Stepwise changes to a minibinder against a glutathione S-transferase domain protein

The target was a glutathione S-transferase domain protein from Actinomycetota.

Target sequence: MTIYHIASRTDWTDALTTGAYHVSTRGRTVEQEGFIHASTAPQVAGVANAYYADAEDLVLLVIDPERLTAPLRYDAVPGADEPFPHIYGPLNADAVTGTAELRRDADGRYVFEG

Starting binder sequence: MKEKLKELEDAFVENRQAFQKRRRLAIQLAEEKGEEAVEEAEKIARKLFQEMWKAYREEREKILEEEEEEEEEER

Nothing was measured experimentally; all structures and binding outcomes were computational predictions.

Step 1. With p.Arg23Asn and p.Tyr56His, predicted binding was reduced, and the starting design remained the parent. In binder helix 2, Tyr56 had hydrogen-bonded to the backbone of target Thr69 and rested against Thr69 and Pro71, which the shorter histidine only grazed. In helix 1, Asn23 gave up the arginine's contact with target Gln32. Either loss could have been responsible.

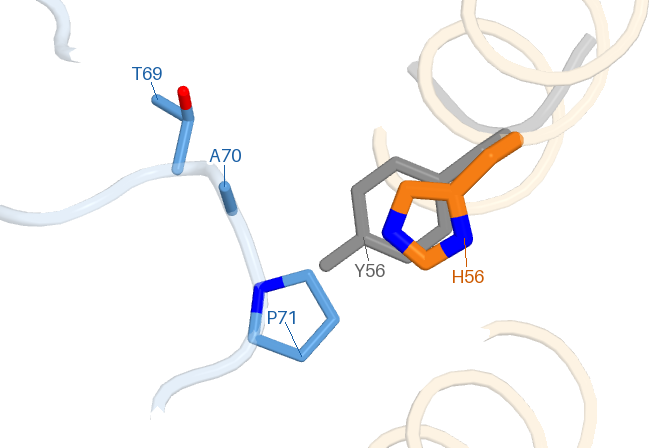
The p.Tyr56His change, with the old side chain in gray, the new one in orange and target Thr69, Ala70 and Pro71 in blue. Only one of the repeated predictions is pictured each time, with dashes for its possible hydrogen bonds; the text counts only contacts that most of the models share.

Step 2. The changes p.Glu9Lys and p.Phe49Met left predicted binding essentially unchanged and were not kept. Binder position 9, in helix 1, touched target Pro71 with either charge. In helix 2, methionine retained the phenylalanine's contact with target Glu31 but not those with Val30 and Pro90. A new hydrogen bond from binder Arg16 to the target Gly34 backbone may have compensated.

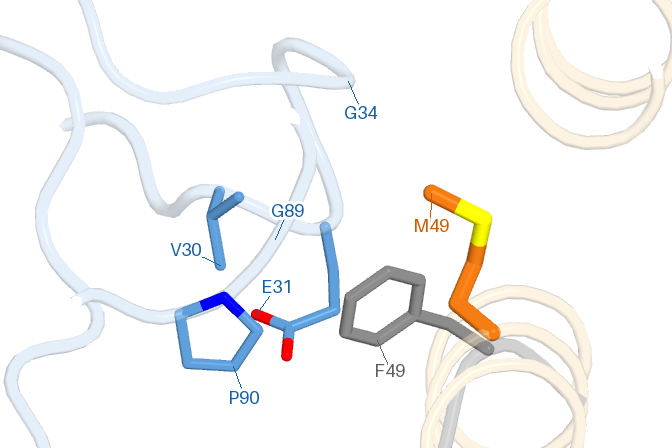
The p.Phe49Met change beside target Val30, Glu31 and Pro90.

Step 3. Combining p.Asp10Glu with p.Phe49Arg gave a much poorer predicted binder, which was discarded. It could not be placed reliably on the target, so its contacts were unknown. In the parent, binder Asp10 formed a salt bridge with target Arg73, and binder Phe49 lay against target Val30, Glu31 and Pro90. A charge on that partly nonpolar surface may have been costly, although the longer acid could also have contributed.

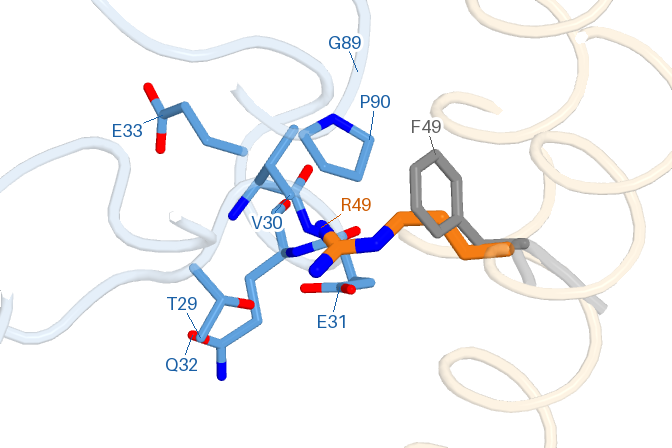
The p.Phe49Arg change overlaid on the parent's pose, near target Val30, Glu31 and Pro90.

Step 4. After p.Arg46Asn and p.Tyr56Trp, the modelled interface deteriorated sharply, and the parent was retained. Binder Asn46 scarcely reached target Glu31, against which the arginine had rested. Binder Trp56 still met target Pro71 but lost the hydrogen bond to the Thr69 backbone, suggesting that a larger ring could not replace the tyrosine hydroxyl.

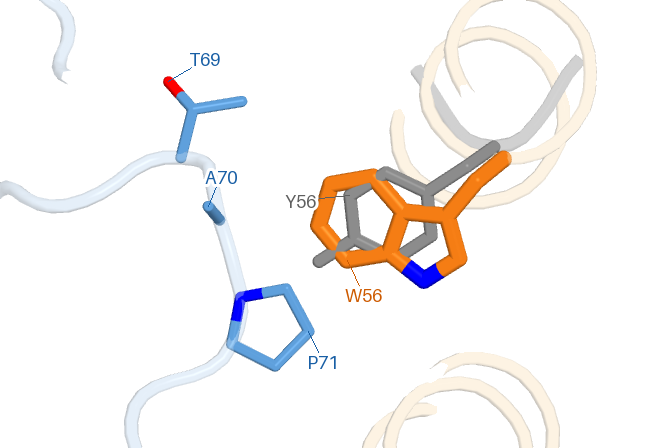
The p.Tyr56Trp change beside target Thr69, Ala70 and Pro71.

Step 5. The pair p.Trp53Tyr and p.Tyr56Thr greatly reduced predicted binding and was dropped. No dependable bound arrangement emerged. In the parent, these aromatic residues sat about a turn apart on helix 2 and together covered target Thr69 to Pro71, Gly89 and Pro90. Shrinking both probably removed too much of the surface that fitted these loops.

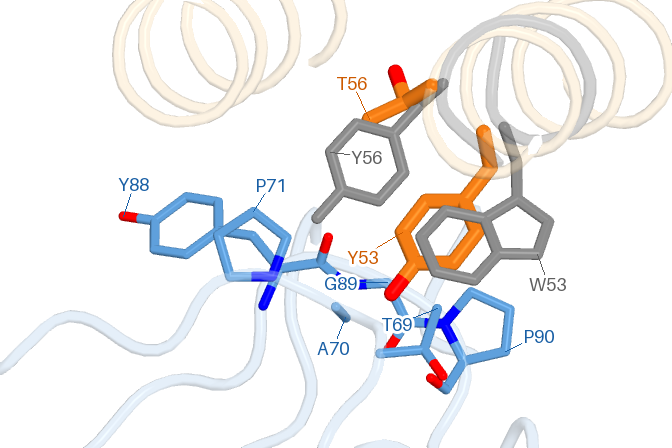
The p.Trp53Tyr and p.Tyr56Thr changes overlaid on the parent's pose, near target Thr69 to Pro71 and Tyr88 to Pro90.

Step 6. The design carrying p.Val13Asp and p.Trp53Tyr was expected to be a far weaker binder and was set aside. Binder Val13 had nestled among target Pro71, Arg73 and Tyr88; aspartate instead formed a salt bridge with Arg73. Binder Tyr53 hydrogen-bonded to the target Ala70 backbone but lacked the tryptophan's contact with Thr69, and binder Gln17 and Gln20 lost hydrogen bonds. The new polar links apparently did not repay the disturbed fit.

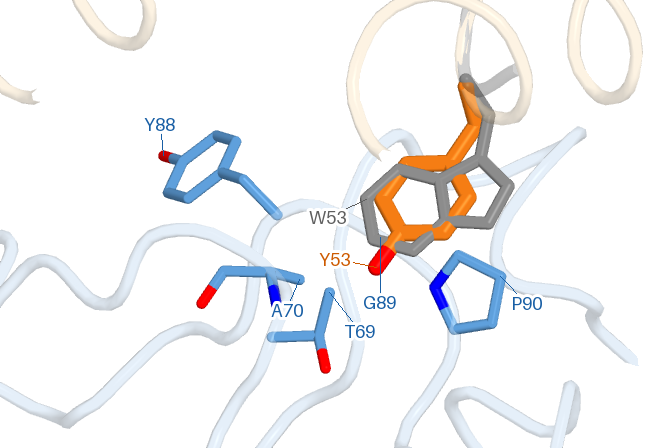
The p.Trp53Tyr change beside target Thr69, Ala70, Gly89 and Pro90.

Step 7. Predicted binding was greatly reduced by p.Arg57His with p.Arg60Phe, and neither was kept. Binder position 57 only brushed target Thr69 before and after, while binder Phe60 leaned on that threonine as the arginine had. Helix 2 lost positive charge, but the contacts did not explain the result.

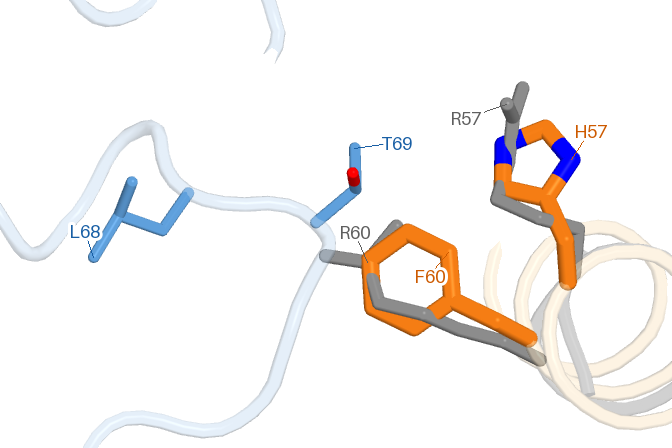
The p.Arg57His and p.Arg60Phe changes near target Leu68 and Thr69.

Step 8. Introducing p.Asp10Tyr and p.Arg60Ser produced a much poorer predicted binder, so the parent stood. The neutral tyrosine could not preserve the aspartate's salt bridge with target Arg73, and the short serine made no lasting contact with target Thr69. Binder Tyr56 also lost its hydrogen bond. With both helices affected, the cost could not be assigned to one change.

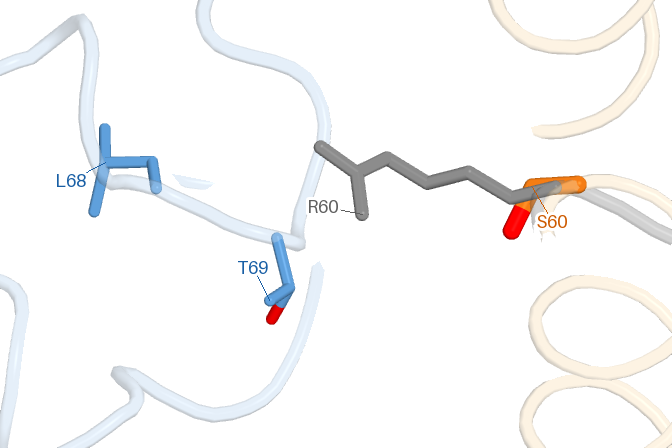
The p.Arg60Ser change near target Leu68 and Thr69.

Step 9. With p.Arg16Tyr and p.Tyr56Asp, the modelled interface deteriorated severely, and both were rejected. The variant's placement was too uncertain to define contacts. Binder Arg16 had lain over target Gly34, where a rigid ring might have fitted poorly. Aspartate at binder position 56 offered neither the reach nor the nonpolar face that tyrosine had presented to target Thr69 and Pro71.

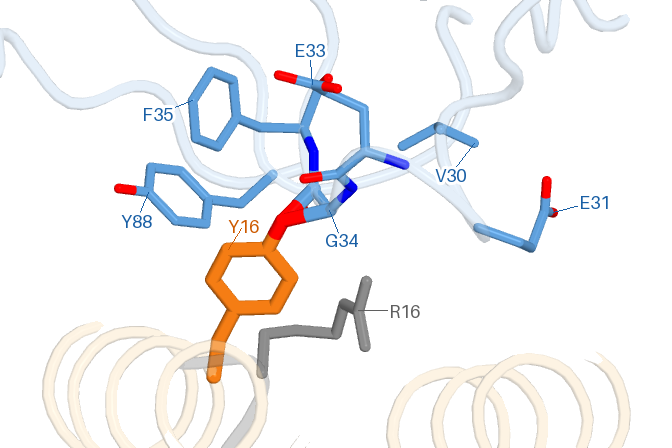
The p.Arg16Tyr change near target Val30, Gly34 and Tyr88.

Step 10. The changes p.Glu9Phe and p.Glu42Lys reduced predicted binding and were not carried forward. Binder Phe9 kept the contact with target Pro71, while binder Lys42 lost a marginal one with target Gln32. Binder Arg16 gained a hydrogen bond to the target Val30 backbone. These shifts gave no clear reason for the decline.

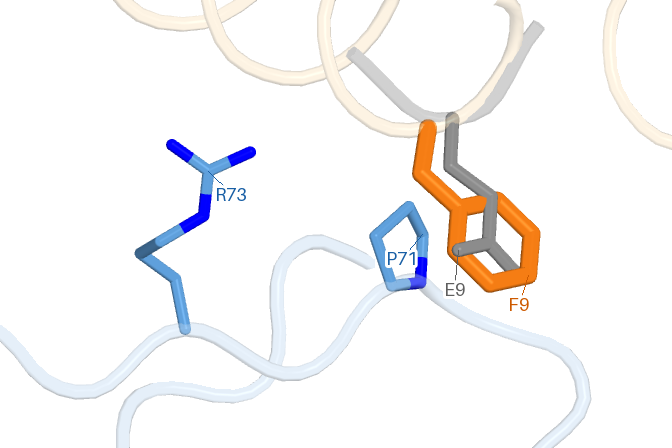
The p.Glu9Phe change beside target Pro71 and Arg73.

Step 11. A variant with p.Arg23Glu and p.Arg60Ala was expected to be a much weaker binder and was discarded. Glutamate removed a positive charge near target Arg28 but only skimmed Glu31 and Gln32. Alanine lost the contact with target Thr69, whose backbone now hydrogen-bonded to binder Arg57 instead of Tyr56. As in step 8, this suggested that binder Arg60 helped hold Tyr56 in place.

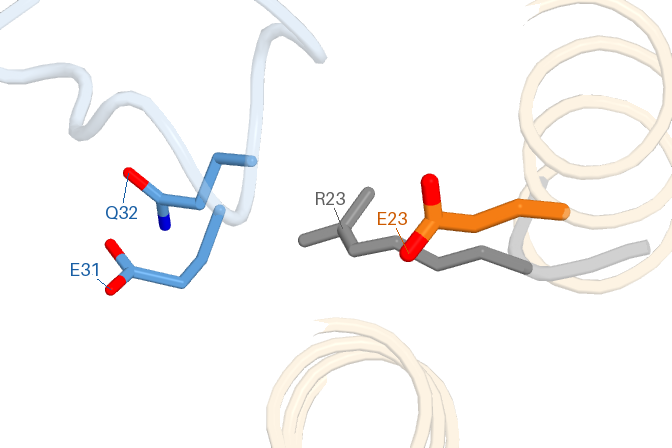
The p.Arg23Glu change near target Glu31 and Gln32.

Step 12. Together, p.Arg16Val and p.Gln17Arg improved predicted binding, and this design became the parent. The compact binder Val16 kept the contact with target Gly34 and added one with Tyr88. Binder Arg17 preserved the glutamine's hydrogen bond to target Tyr88 and formed a salt bridge with Asp75. Added nonpolar contact and charge pairing were both plausible causes, but they were not separated.

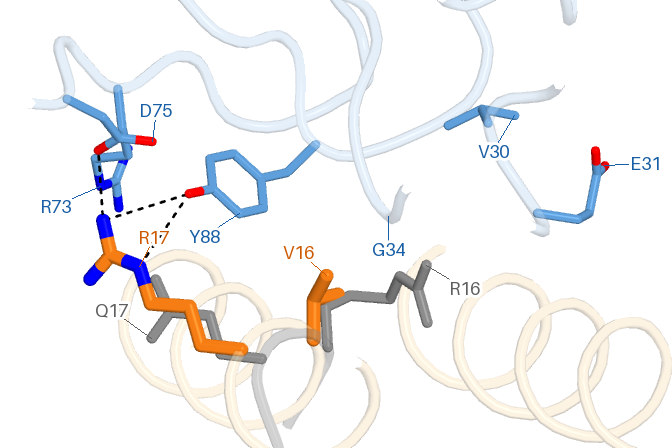
The p.Arg16Val and p.Gln17Arg changes beside target Gly34, Asp75 and Tyr88.

Step 13. Against the new parent, p.Arg46Val and p.Glu51Lys left predicted binding about the same and were not adopted. Binder Val46 still rested on target Glu31, and binder position 51 had no persistent target contact in either form. Position 46 therefore seemed not to need a positive charge.

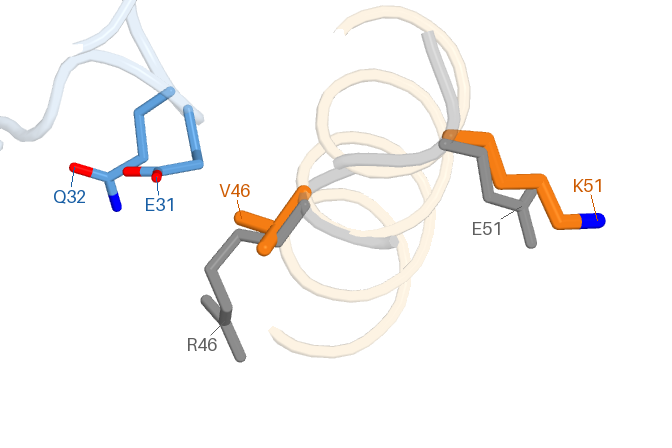
The p.Arg46Val and p.Glu51Lys changes, with target Glu31 and Gln32.

Step 14. After p.Glu67Met and p.Glu68Arg, predicted binding was effectively unchanged, and the parent was kept. Both positions lay toward the end of binder helix 2 and did not engage the target before or after, which probably explained their tolerance of a sizeable shift in charge.

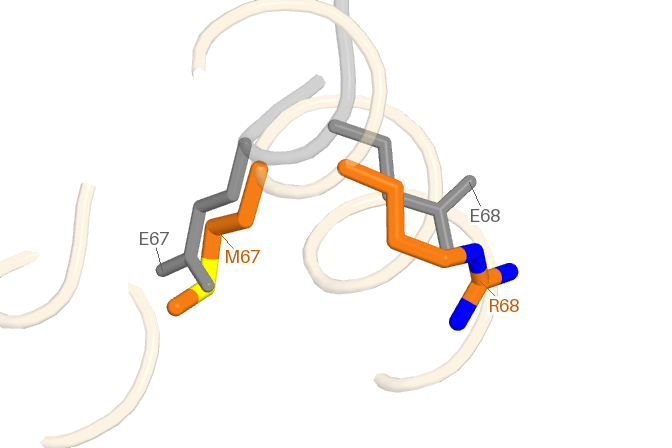
The p.Glu67Met and p.Glu68Arg changes, with no target residue near enough to draw.

Step 15. The combination of p.Arg23Phe and p.Tyr56Leu made a far poorer predicted binder and was dropped. Its position on the target could not be established. In the parent, binder Arg23 and Tyr56 hydrogen-bonded to the backbones of target Gln32 and Thr69, respectively. Neither nonpolar replacement could supply such a bond, a possible reason for the decline.

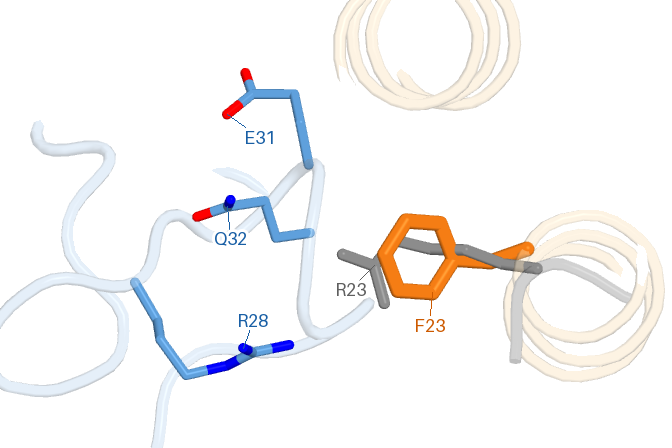
The p.Arg23Phe change overlaid on the parent's pose, near target Arg28, Glu31 and Gln32.

Step 16. With p.Phe49Met and p.Arg60Tyr, the modelled interface deteriorated, and neither was retained. Methionine held on to target Glu31 but lost Val30 and Gly34. Binder Tyr60 did not maintain contact with target Thr69, whose backbone again bonded to binder Arg57 in place of Tyr56. The tolerance of Met49 in step 2 pointed toward position 60, although the parent differed.

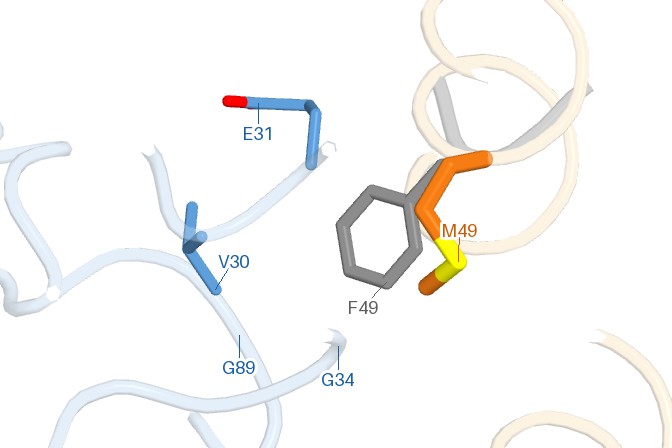
The p.Phe49Met change beside target Val30, Glu31, Gly34 and Gly89.

Step 17. The design with p.Val16Ala and p.Arg23Ile was expected to be a weaker binder and was set aside. Alanine reached target Tyr88 but no longer Gly34, and isoleucine made only glancing contact with target Gln32. Binder Trp53, Tyr56 and Arg60 all lost interactions with target Thr69, suggesting that changes in helix 1 had altered the seating of helix 2.

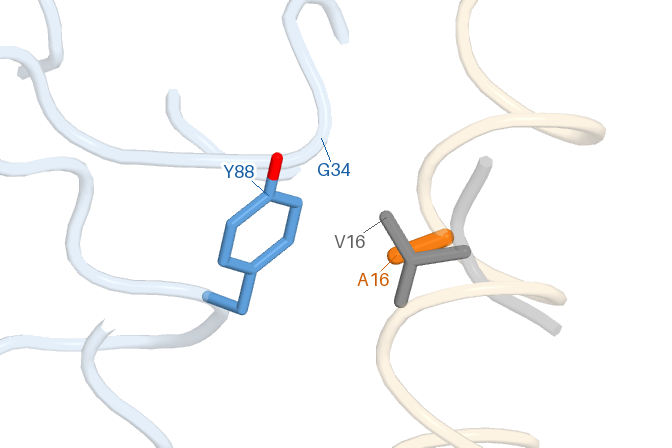
The p.Val16Ala change beside target Gly34 and Tyr88.

Step 18. The pair p.Phe12Tyr and p.Arg23Gln left predicted binding roughly level and was not kept. Binder Tyr12 preserved the ring's contacts with target Pro71 and Tyr88 and added a hydrogen bond to the Tyr88 backbone. Binder Gln23 shed both the arginine's hold on target Gln32 and its like charge near Arg28. These effects may have cancelled, or each may have been small.

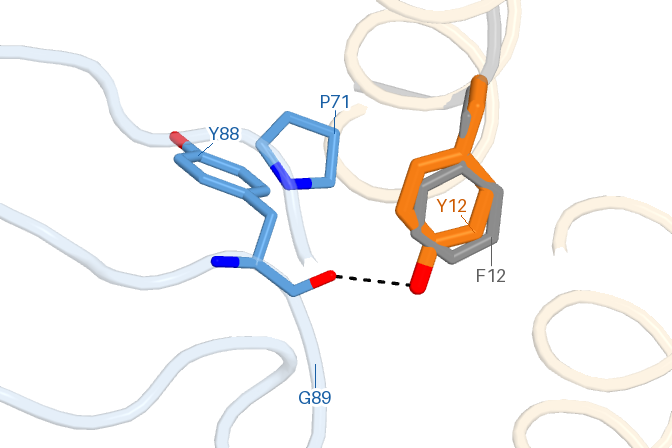
The p.Phe12Tyr change beside target Pro71, Tyr88 and Gly89.

Step 19. Introducing p.Gln20Met and p.Ile44Arg gave a better predicted binder, and both were kept. Binder Gln20 had hydrogen-bonded to the backbone of target Gln32 and Glu33; methionine gave up those bonds and lay along Gln32, Glu33 and Gly34. Binder Arg23 also lost its hydrogen bond. Because binder position 44 stayed off the target, the fit of the flexible methionine was the likelier cause, though it was not tested alone.

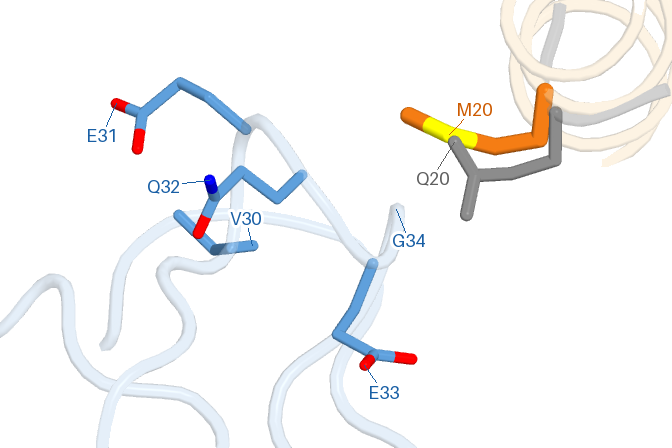
The p.Gln20Met change beside target Gln32, Glu33 and Gly34.

The best design overall came from step 19 and carried p.Arg16Val, p.Gln17Arg, p.Gln20Met and p.Ile44Arg. It was a far better predicted binder than the starting design, and its interface was modelled with confidence.

Final binder sequence: MKEKLKELEDAFVENVRAFMKRRRLAIQLAEEKGEEAVEEAEKRARKLFQEMWKAYREEREKILEEEEEEEEEER

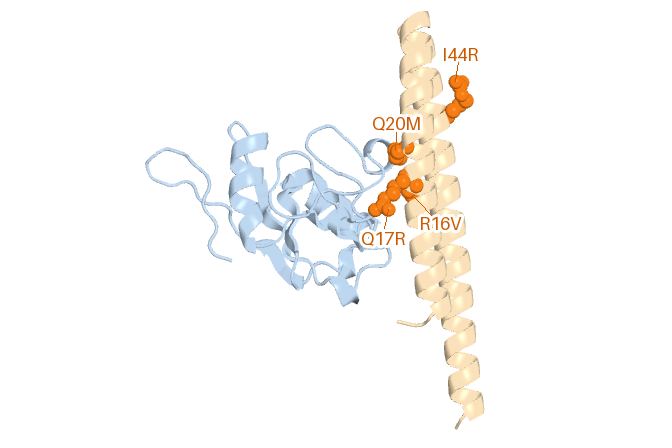
The final complex, with the target in pale blue, the binder in pale orange and side chains that differ from the start as orange spheres.

On binder helix 1, the predictions favored compact nonpolar residues at positions 13 and 16 against target Tyr88, and methionine at position 20 along target Gln32 to Gly34. Complementary charges lay alongside, with binder Asp10 facing target Arg73 and binder Arg17 facing target Asp75. On helix 2, they favored Trp53 across the target loops bearing Thr69 and Pro90, tyrosine at position 56 bonded to the target Thr69 backbone, and arginine at position 60 beside it. Binder position 49 suited phenylalanine, or in one setting methionine, while positions 46, 51, 67 and 68 tolerated altered charge.

Because every step paired two changes, these preferences remained inferences. The predictions argued against aspartate at binder position 13, arginine at 49, alanine or tyrosine at 16, and a smaller ring at 53. Most consistently, they argued against replacing binder Tyr56 or Arg60, since every variant that did so was a poorer predicted binder.